# Nanobody edits against a PaaI family thioesterase

The target was a PaaI family thioesterase from Massilicoli timonensis: MNTEQIMERINSSPYLKENHLQVEMMQEKEAIASIIIDDNILNPHGYAHGGAIYSVADLAAGAACCYGGRSVVTLNGSINYIKAGSGFKLLAHAEVISKGGHTAVIGVRITNEKEILIAQATFTMYFVDQDRYDVKR

The starting binder was a 118-residue nanobody (VHH): QVQLVESGGGLVQAGGSLRLSCAASRSLSEFDDIGWYRQAPGKQRELVADISLDGKLKYADSVKGRFTIARDNAKNTAYLQMNSLKPEDTAVYYCNAERKGGPGKQLWGQGTQVTVSS

The two are predicted to dock like this:
Amino acid sequence: MNTEQIMERINSSPYLKENHLQVEMMQEKEAIASIIIDDNILNPHGYAHGGAIYSVADLAAGAACCYGGRSVVTLNGSINYIKAGSGFKLLAHAEVISKGGHTAVIGVRITNEKEILIAQATFTMYFVDQDRYDVKR
Amino acid sequence: QVQLVESGGGLVQAGGSLRLSCAASRSLSEFDDIGWYRQAPGKQRELVADISLDGKLKYADSVKGRFTIARDNAKNTAYLQMNSLKPEDTAVYYCNAERKGGPGKQLWGQGTQVTVSS
């Protein structure tokens, strides 16, 4: 599968469609994902919920590992919330910090459309064999 | 309930100018940020320009040097001066305001069409 086919498959998933999440760009060592800040993801103060911010960060981290068709799962994610999730849209930019045979460490920065830094995260991703992970029957 | 109403859109030749206005039904000083966004057919809505209550400005790279945002809190109006218009500036332009504190929800106008002919 080429990069566009991989991105299309990811972006078709029900969770992403329901929550207006999508992978915007995917390259060998980086990816960008987005989420629209609409009413259904607001916290009580009227800003993007911390769970929604984490979701777009996790999506970007996973996408940064999926270049070339490999499958990953999240082992760990740590996030620091820097400023309230204001704006219309959040963008998560993931970069591969370190990559081994079975794991990768990913740094993620989350901004809004006005380029305000909202959060910063680090993820550990685990590569899984597609055959063992897929349930064929 | 606060309303935002855009005006000043229309058809203009490439290289021309338009001035968009956004009138608020209540004081603009109730809002931290006032901005303009645009959406072309088949594309996502994007930031054009933003001005905060303390005067901090933000522009999309594609409009820097051509567009100028201003807010007039005394008149409850925000403006977008658009110069040197290009066909790629064709879009529906939306005024947006973010409230100070509390249950925060962006307020949107209904939009005004800007069409730039070559």

The site comprised target loop residues H45, G46, Y47, S86, G87, F88, E113, K114 and I116, and strand residues Q22, I36 and K89. At the start, binder framework residues Y37, R45 and W108 lay against target F88, while binder D33, D50 and E98 formed salt bridges with target K114. Numbering is sequential along each chain and follows no antibody scheme. All structures and binding outcomes were computed, not measured.

1. Binding was evaluated for K58->I with G104->Y, which together greatly helped predicted binding. In CDR3, G104 had only grazed the target. Y104 lay against target G46, Y47 and S86 and hydrogen-bonded to the backbones of H45 and G87, while binder E98 lost its bond to G87. In CDR2, I58 gave up a salt bridge with target E115 but stayed against K114. The ring plausibly covered unused surface, though neither edit was tested alone. This mutant became the baseline, the best design so far and the one to be edited next.

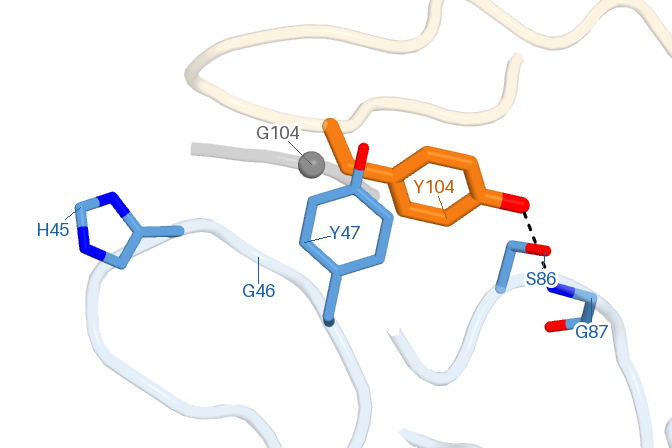
G104->Y beside target H45, G46, Y47, S86 and G87, with the old side chain gray, the new one orange and target residues blue. Dashes in these pictures mark polar contacts in a single prediction; the discussion ignores those that don't recur across predictions.

2. With D33->Q included, the binder was predicted to underperform the baseline. This CDR1 position traded its salt bridge with target K114 for a hydrogen bond and close contact, and binder G101 lost a backbone hydrogen bond to target Y47. A neutral amide probably complemented the lysine less well than a carboxylate. D33 was retained.

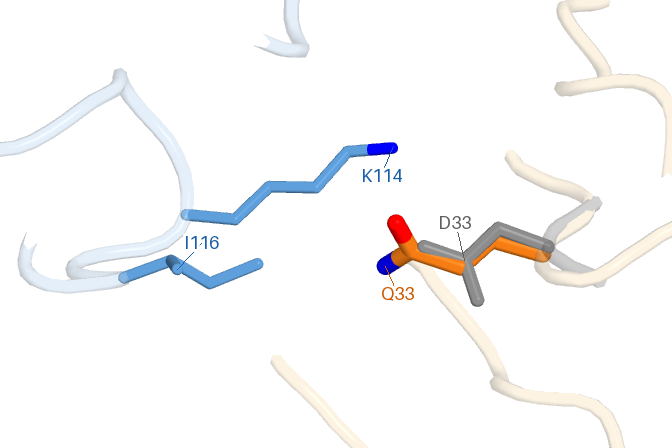
D33->Q beside target K114 and I116.

3. When the binder took on K100->R, its modelled engagement with the target was enhanced. K100 in CDR3 had only brushed target Y47, S86 and I116, whereas R100 rested against S86. The broad guanidinium group may have offered enough contact to offset its proximity to the positive target K114. The edit was carried forward.

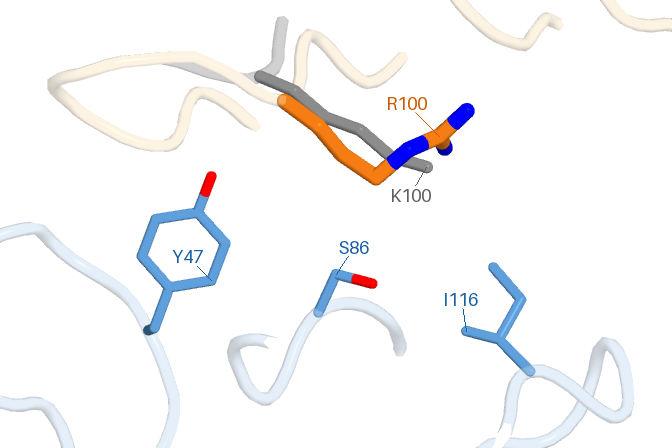
K100->R beside target Y47, S86 and I116.

4. Following P103->N and Y104->V, the binder was expected to bind far less tightly. N103 gained a hydrogen bond to target H45, which proline had scarcely reached, but V104 kept none of the tyrosine's contacts. That loss seemed the likelier cause, although this pair of CDR3 edits could not establish it. Both were discarded.

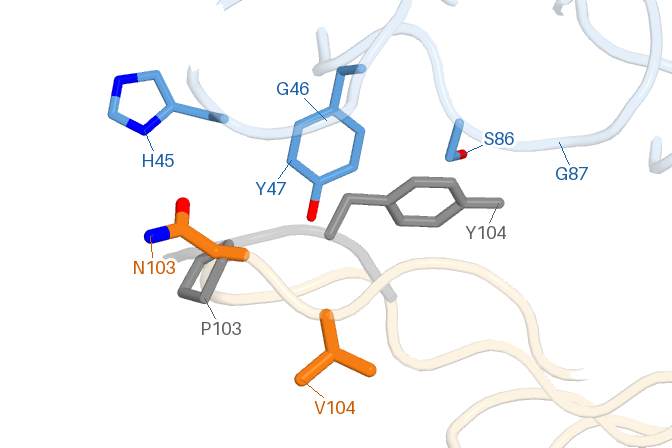
P103->N and Y104->V beside target H45, G46, Y47, S86 and G87.

5. Binding was evaluated for Y104->V alone, which severely hurt predicted binding. Valine again made no lasting contact, and binder R100 shifted from target S86 to I116. The short, branched side chain apparently could not span the target loops carrying Y47 and S86 as the ring had. Y104 stayed.

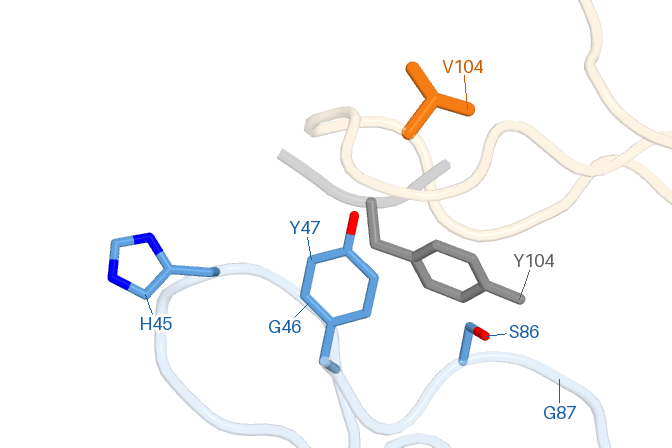
Y104->V beside target H45, G46, Y47, S86 and G87.

6. With D50->Y and I58->V included in CDR2, the binder was predicted to fall short of the baseline. Y50 still touched target K114 but could not form the aspartate's salt bridge, and the shorter V58 lost steady contact with that lysine. Either loss could have contributed, and neither edit was kept.

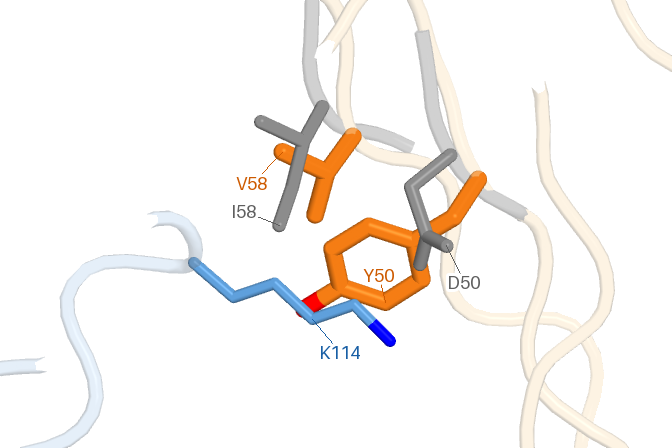
D50->Y and I58->V beside target K114.

7. When the binder took on Y104->R and Q106->H, its computed engagement was greatly impaired. H106 in CDR3 preserved the hydrogen bond to the target G87 backbone and added contact with G87 and F88. However, R104 found no stable partner, and binder R100 left target S86. The histidine's gains apparently could not replace what the tyrosine had supplied, and the baseline stood.

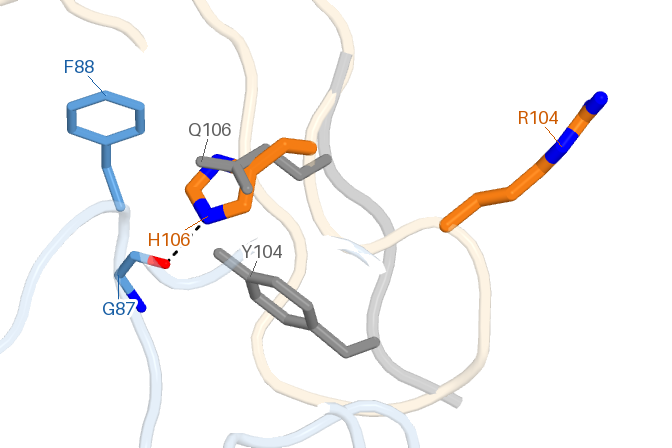
Y104->R and Q106->H beside target G87 and F88, with the old binder laid onto the new pose.

8. Following Y104->R alone, the binder was expected to bind less tightly, though the drop was smaller than with H106 present. Here R104 lay along target G46 and Y47 and hydrogen-bonded to the backbones of H45, G46 and G87. It lacked the tyrosine's contact with target S86, and binder Q106 lost its bond to G87. A flexible arginine could thus reach these loops but probably fitted them less well than a rigid ring. The edit was dropped.

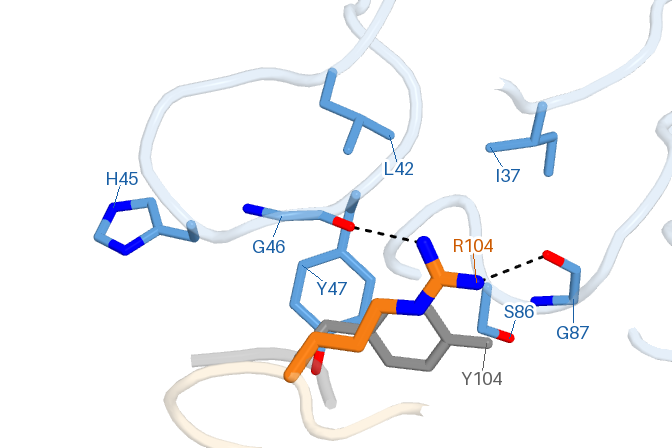
Y104->R beside target I37, L42, H45, G46, Y47, S86 and G87.

9. Binding was evaluated for R100->T with P103->L, which hurt predicted binding. L103 settled against target H45, and binder G102 gained a backbone hydrogen bond to the same residue, but T100 only skimmed target Y47 and S86. The new contacts seemingly did not make up for the arginine's lost reach, although the edits were not separated. Neither was kept.

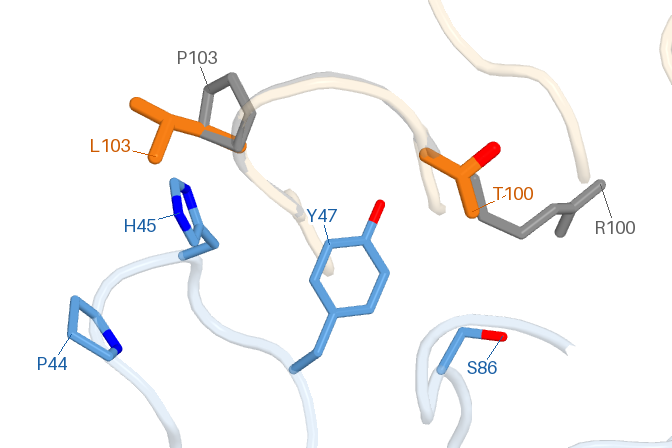
R100->T and P103->L beside target P44, H45, Y47 and S86.

10. With R100->V and G101->W included, the binder was predicted to trail the baseline by a wide margin. V100 made a backbone hydrogen bond to target Y47 but gave up the contact with S86. W101 lost the glycine's bond to Y47 and found no steady contact of its own. Replacing glycine may also have restricted the shape of CDR3. Both edits were rejected.

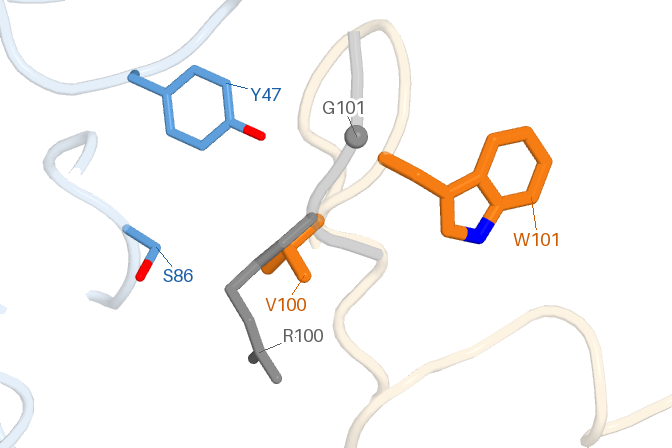
R100->V and G101->W beside target Y47 and S86.

11. When the binder took on Q106->N, its modelled engagement was enhanced. The shorter amide kept the hydrogen bond to the target G87 backbone. Elsewhere, binder E98 regained its bond to G87, binder Q44 and R100 met target I36 and I116 respectively, and binder Y104 lost its backbone bond to target H45. Because the contact at position 106 was unchanged, the gain may have come from a small resettling of the interface. This mutant became the baseline.

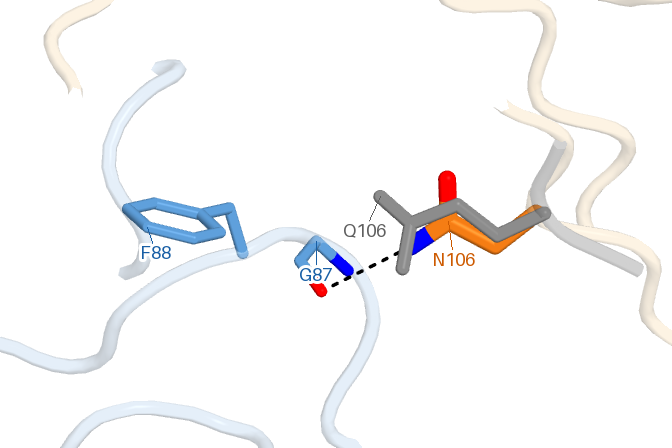
Q106->N beside target G87 and F88.

12. Following I58->L and R100->G, the binder was expected to bind less tightly. L58 touched target K114 as isoleucine had, but G100 lost the arginine's contacts with target S86 and I116. Binder E98 lost its bond to target G87 and sat near the like-charged E113, while binder Q44 left target I36. The baseline was unchanged.

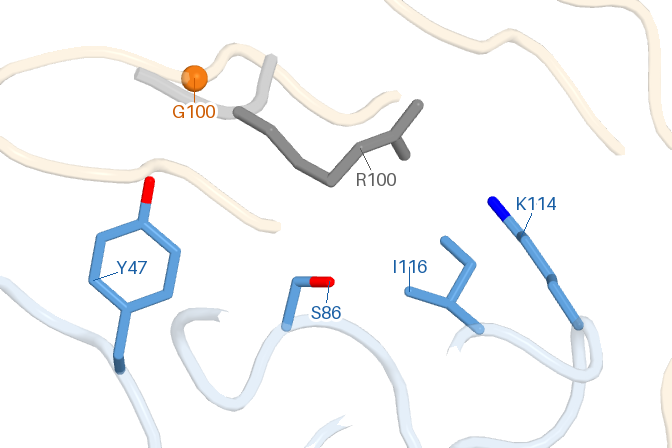
R100->G beside target Y47, S86, K114 and I116.

13. Binding was evaluated for I58->L alone, which neither clearly helped nor hurt predicted binding. Leucine maintained the contact with target K114, and binder G101 lost its bond to target Y47 at no evident cost. This pointed to R100->G as the damaging edit in the previous mutant. The baseline kept I58.

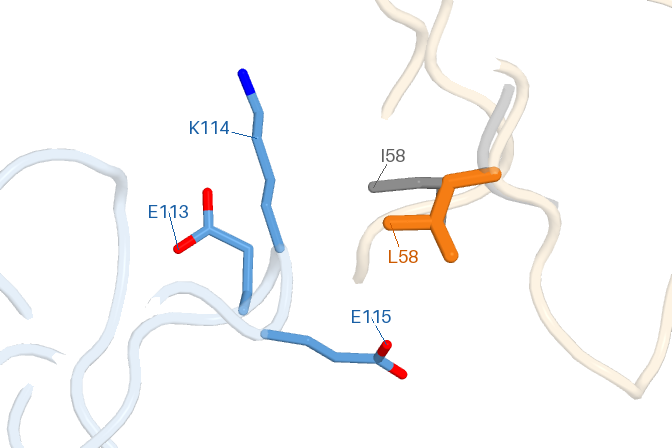
I58->L beside target E113, K114 and E115.

14. With I58->N included, the binder was predicted to underperform the baseline. N58 hardly reached target K114, and the contact between binder Q44 and target I36 disappeared. A small polar amide was probably a poorer partner than isoleucine or leucine for the lysine's hydrocarbon stem. The edit was not adopted.

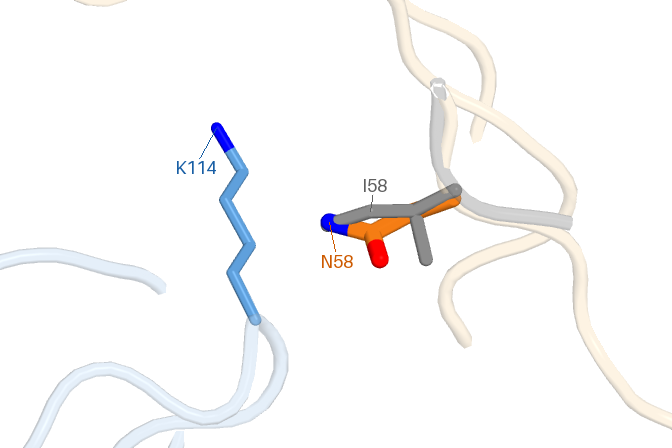
I58->N beside target K114.

15. When the binder took on D50->Q and Y104->L, its computed engagement was greatly impaired. The edits removed an acid paired with target K114 and the ring lying against target G46, Y47 and S86. The mutant could not be placed reliably on the target, so no new contacts were available to explain the result. Both edits were discarded.

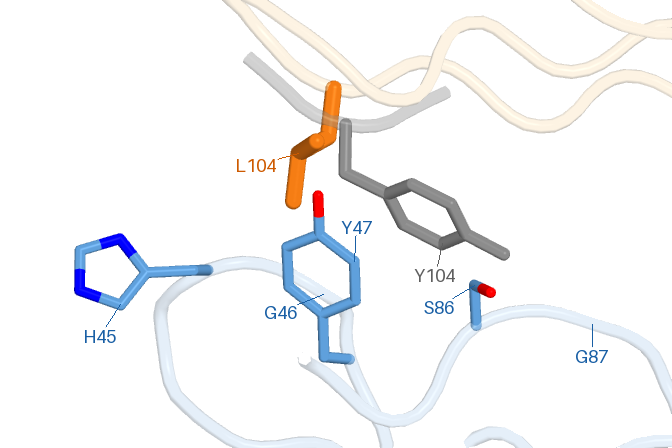
Y104->L beside target H45, G46, Y47, S86 and G87, with the mutant laid onto the baseline's pose.

16. Following R100->D, the binder was expected to bind less tightly. D100 hydrogen-bonded to target Y47 and removed the like charge near K114, but formed no salt bridge and lost contact with S86 and I116. Binder Q44 also left target I36. Reach appeared to matter more than charge at this position, and R100 stayed.

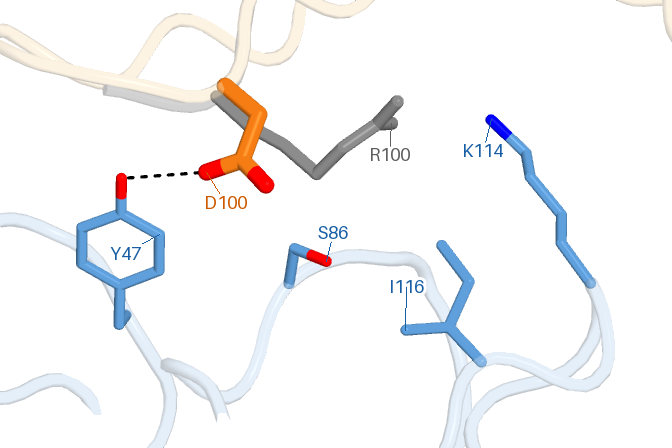
R100->D beside target Y47, S86, K114 and I116.

17. Binding was evaluated for I58->E, which severely hurt predicted binding. Glutamate lost the contact with target K114 and placed a negative charge near target E115, and binder Q44 again left target I36. Repulsion may explain why this mutant fared worse than the neutral N58. The edit was rejected.

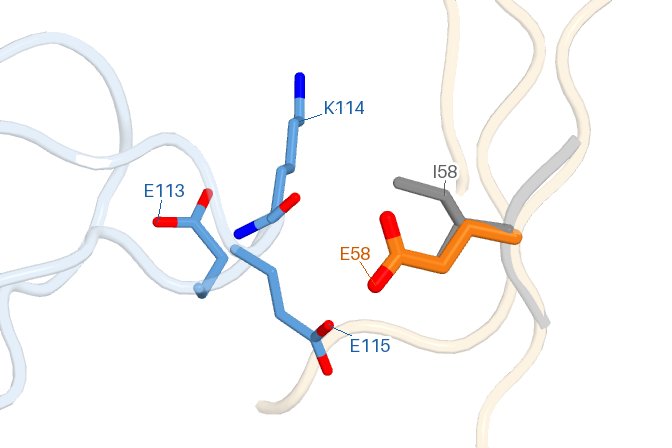
I58->E beside target E113, K114 and E115.

The best design overall was mutant 11, which carried K58->I, K100->R, G104->Y and Q106->N and was predicted to bind far better than the starting nanobody. Its interface was modelled with confidence, and its sequence was: QVQLVESGGGLVQAGGSLRLSCAASRSLSEFDDIGWYRQAPGKQRELVADISLDGKLIYADSVKGRFTIARDNAKNTAYLQMNSLKPEDTAVYYCNAERRGGPYKNLWGQGTQVTVSS

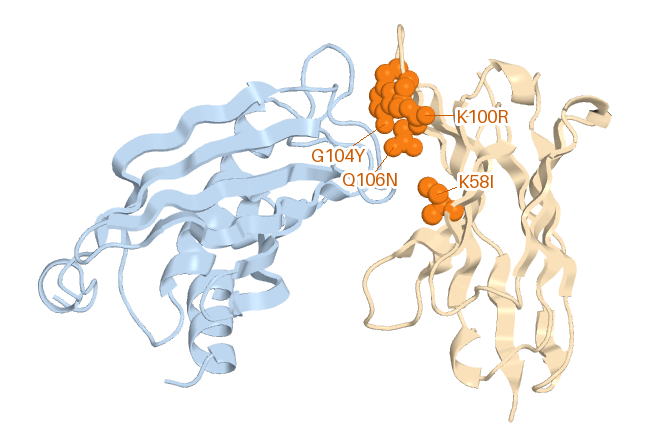
The final complex, with the target pale blue, the binder pale orange and the side chains that differ from the start as orange spheres.

Against this target, the predictions favored a CDR3 that covered the loops around target Y47 and S86. At binder position 104 they preferred tyrosine to arginine and, by a wide margin, to valine. At 100 they preferred a long arginine reaching target S86 and I116, despite the nearby positive charge, and at 106 a short asparagine bonded to the target G87 backbone. Around target K114, they favored acids at binder 33 and probably 50, alongside E98, with isoleucine or leucine at 58. Binder Y37, R45 and W108 covered target F88 in both the starting and final designs but were never varied. The predictions argued against removing the ring at 104, shortening the side chain at 100, neutralizing the acids facing target K114, or placing asparagine or especially glutamate at 58.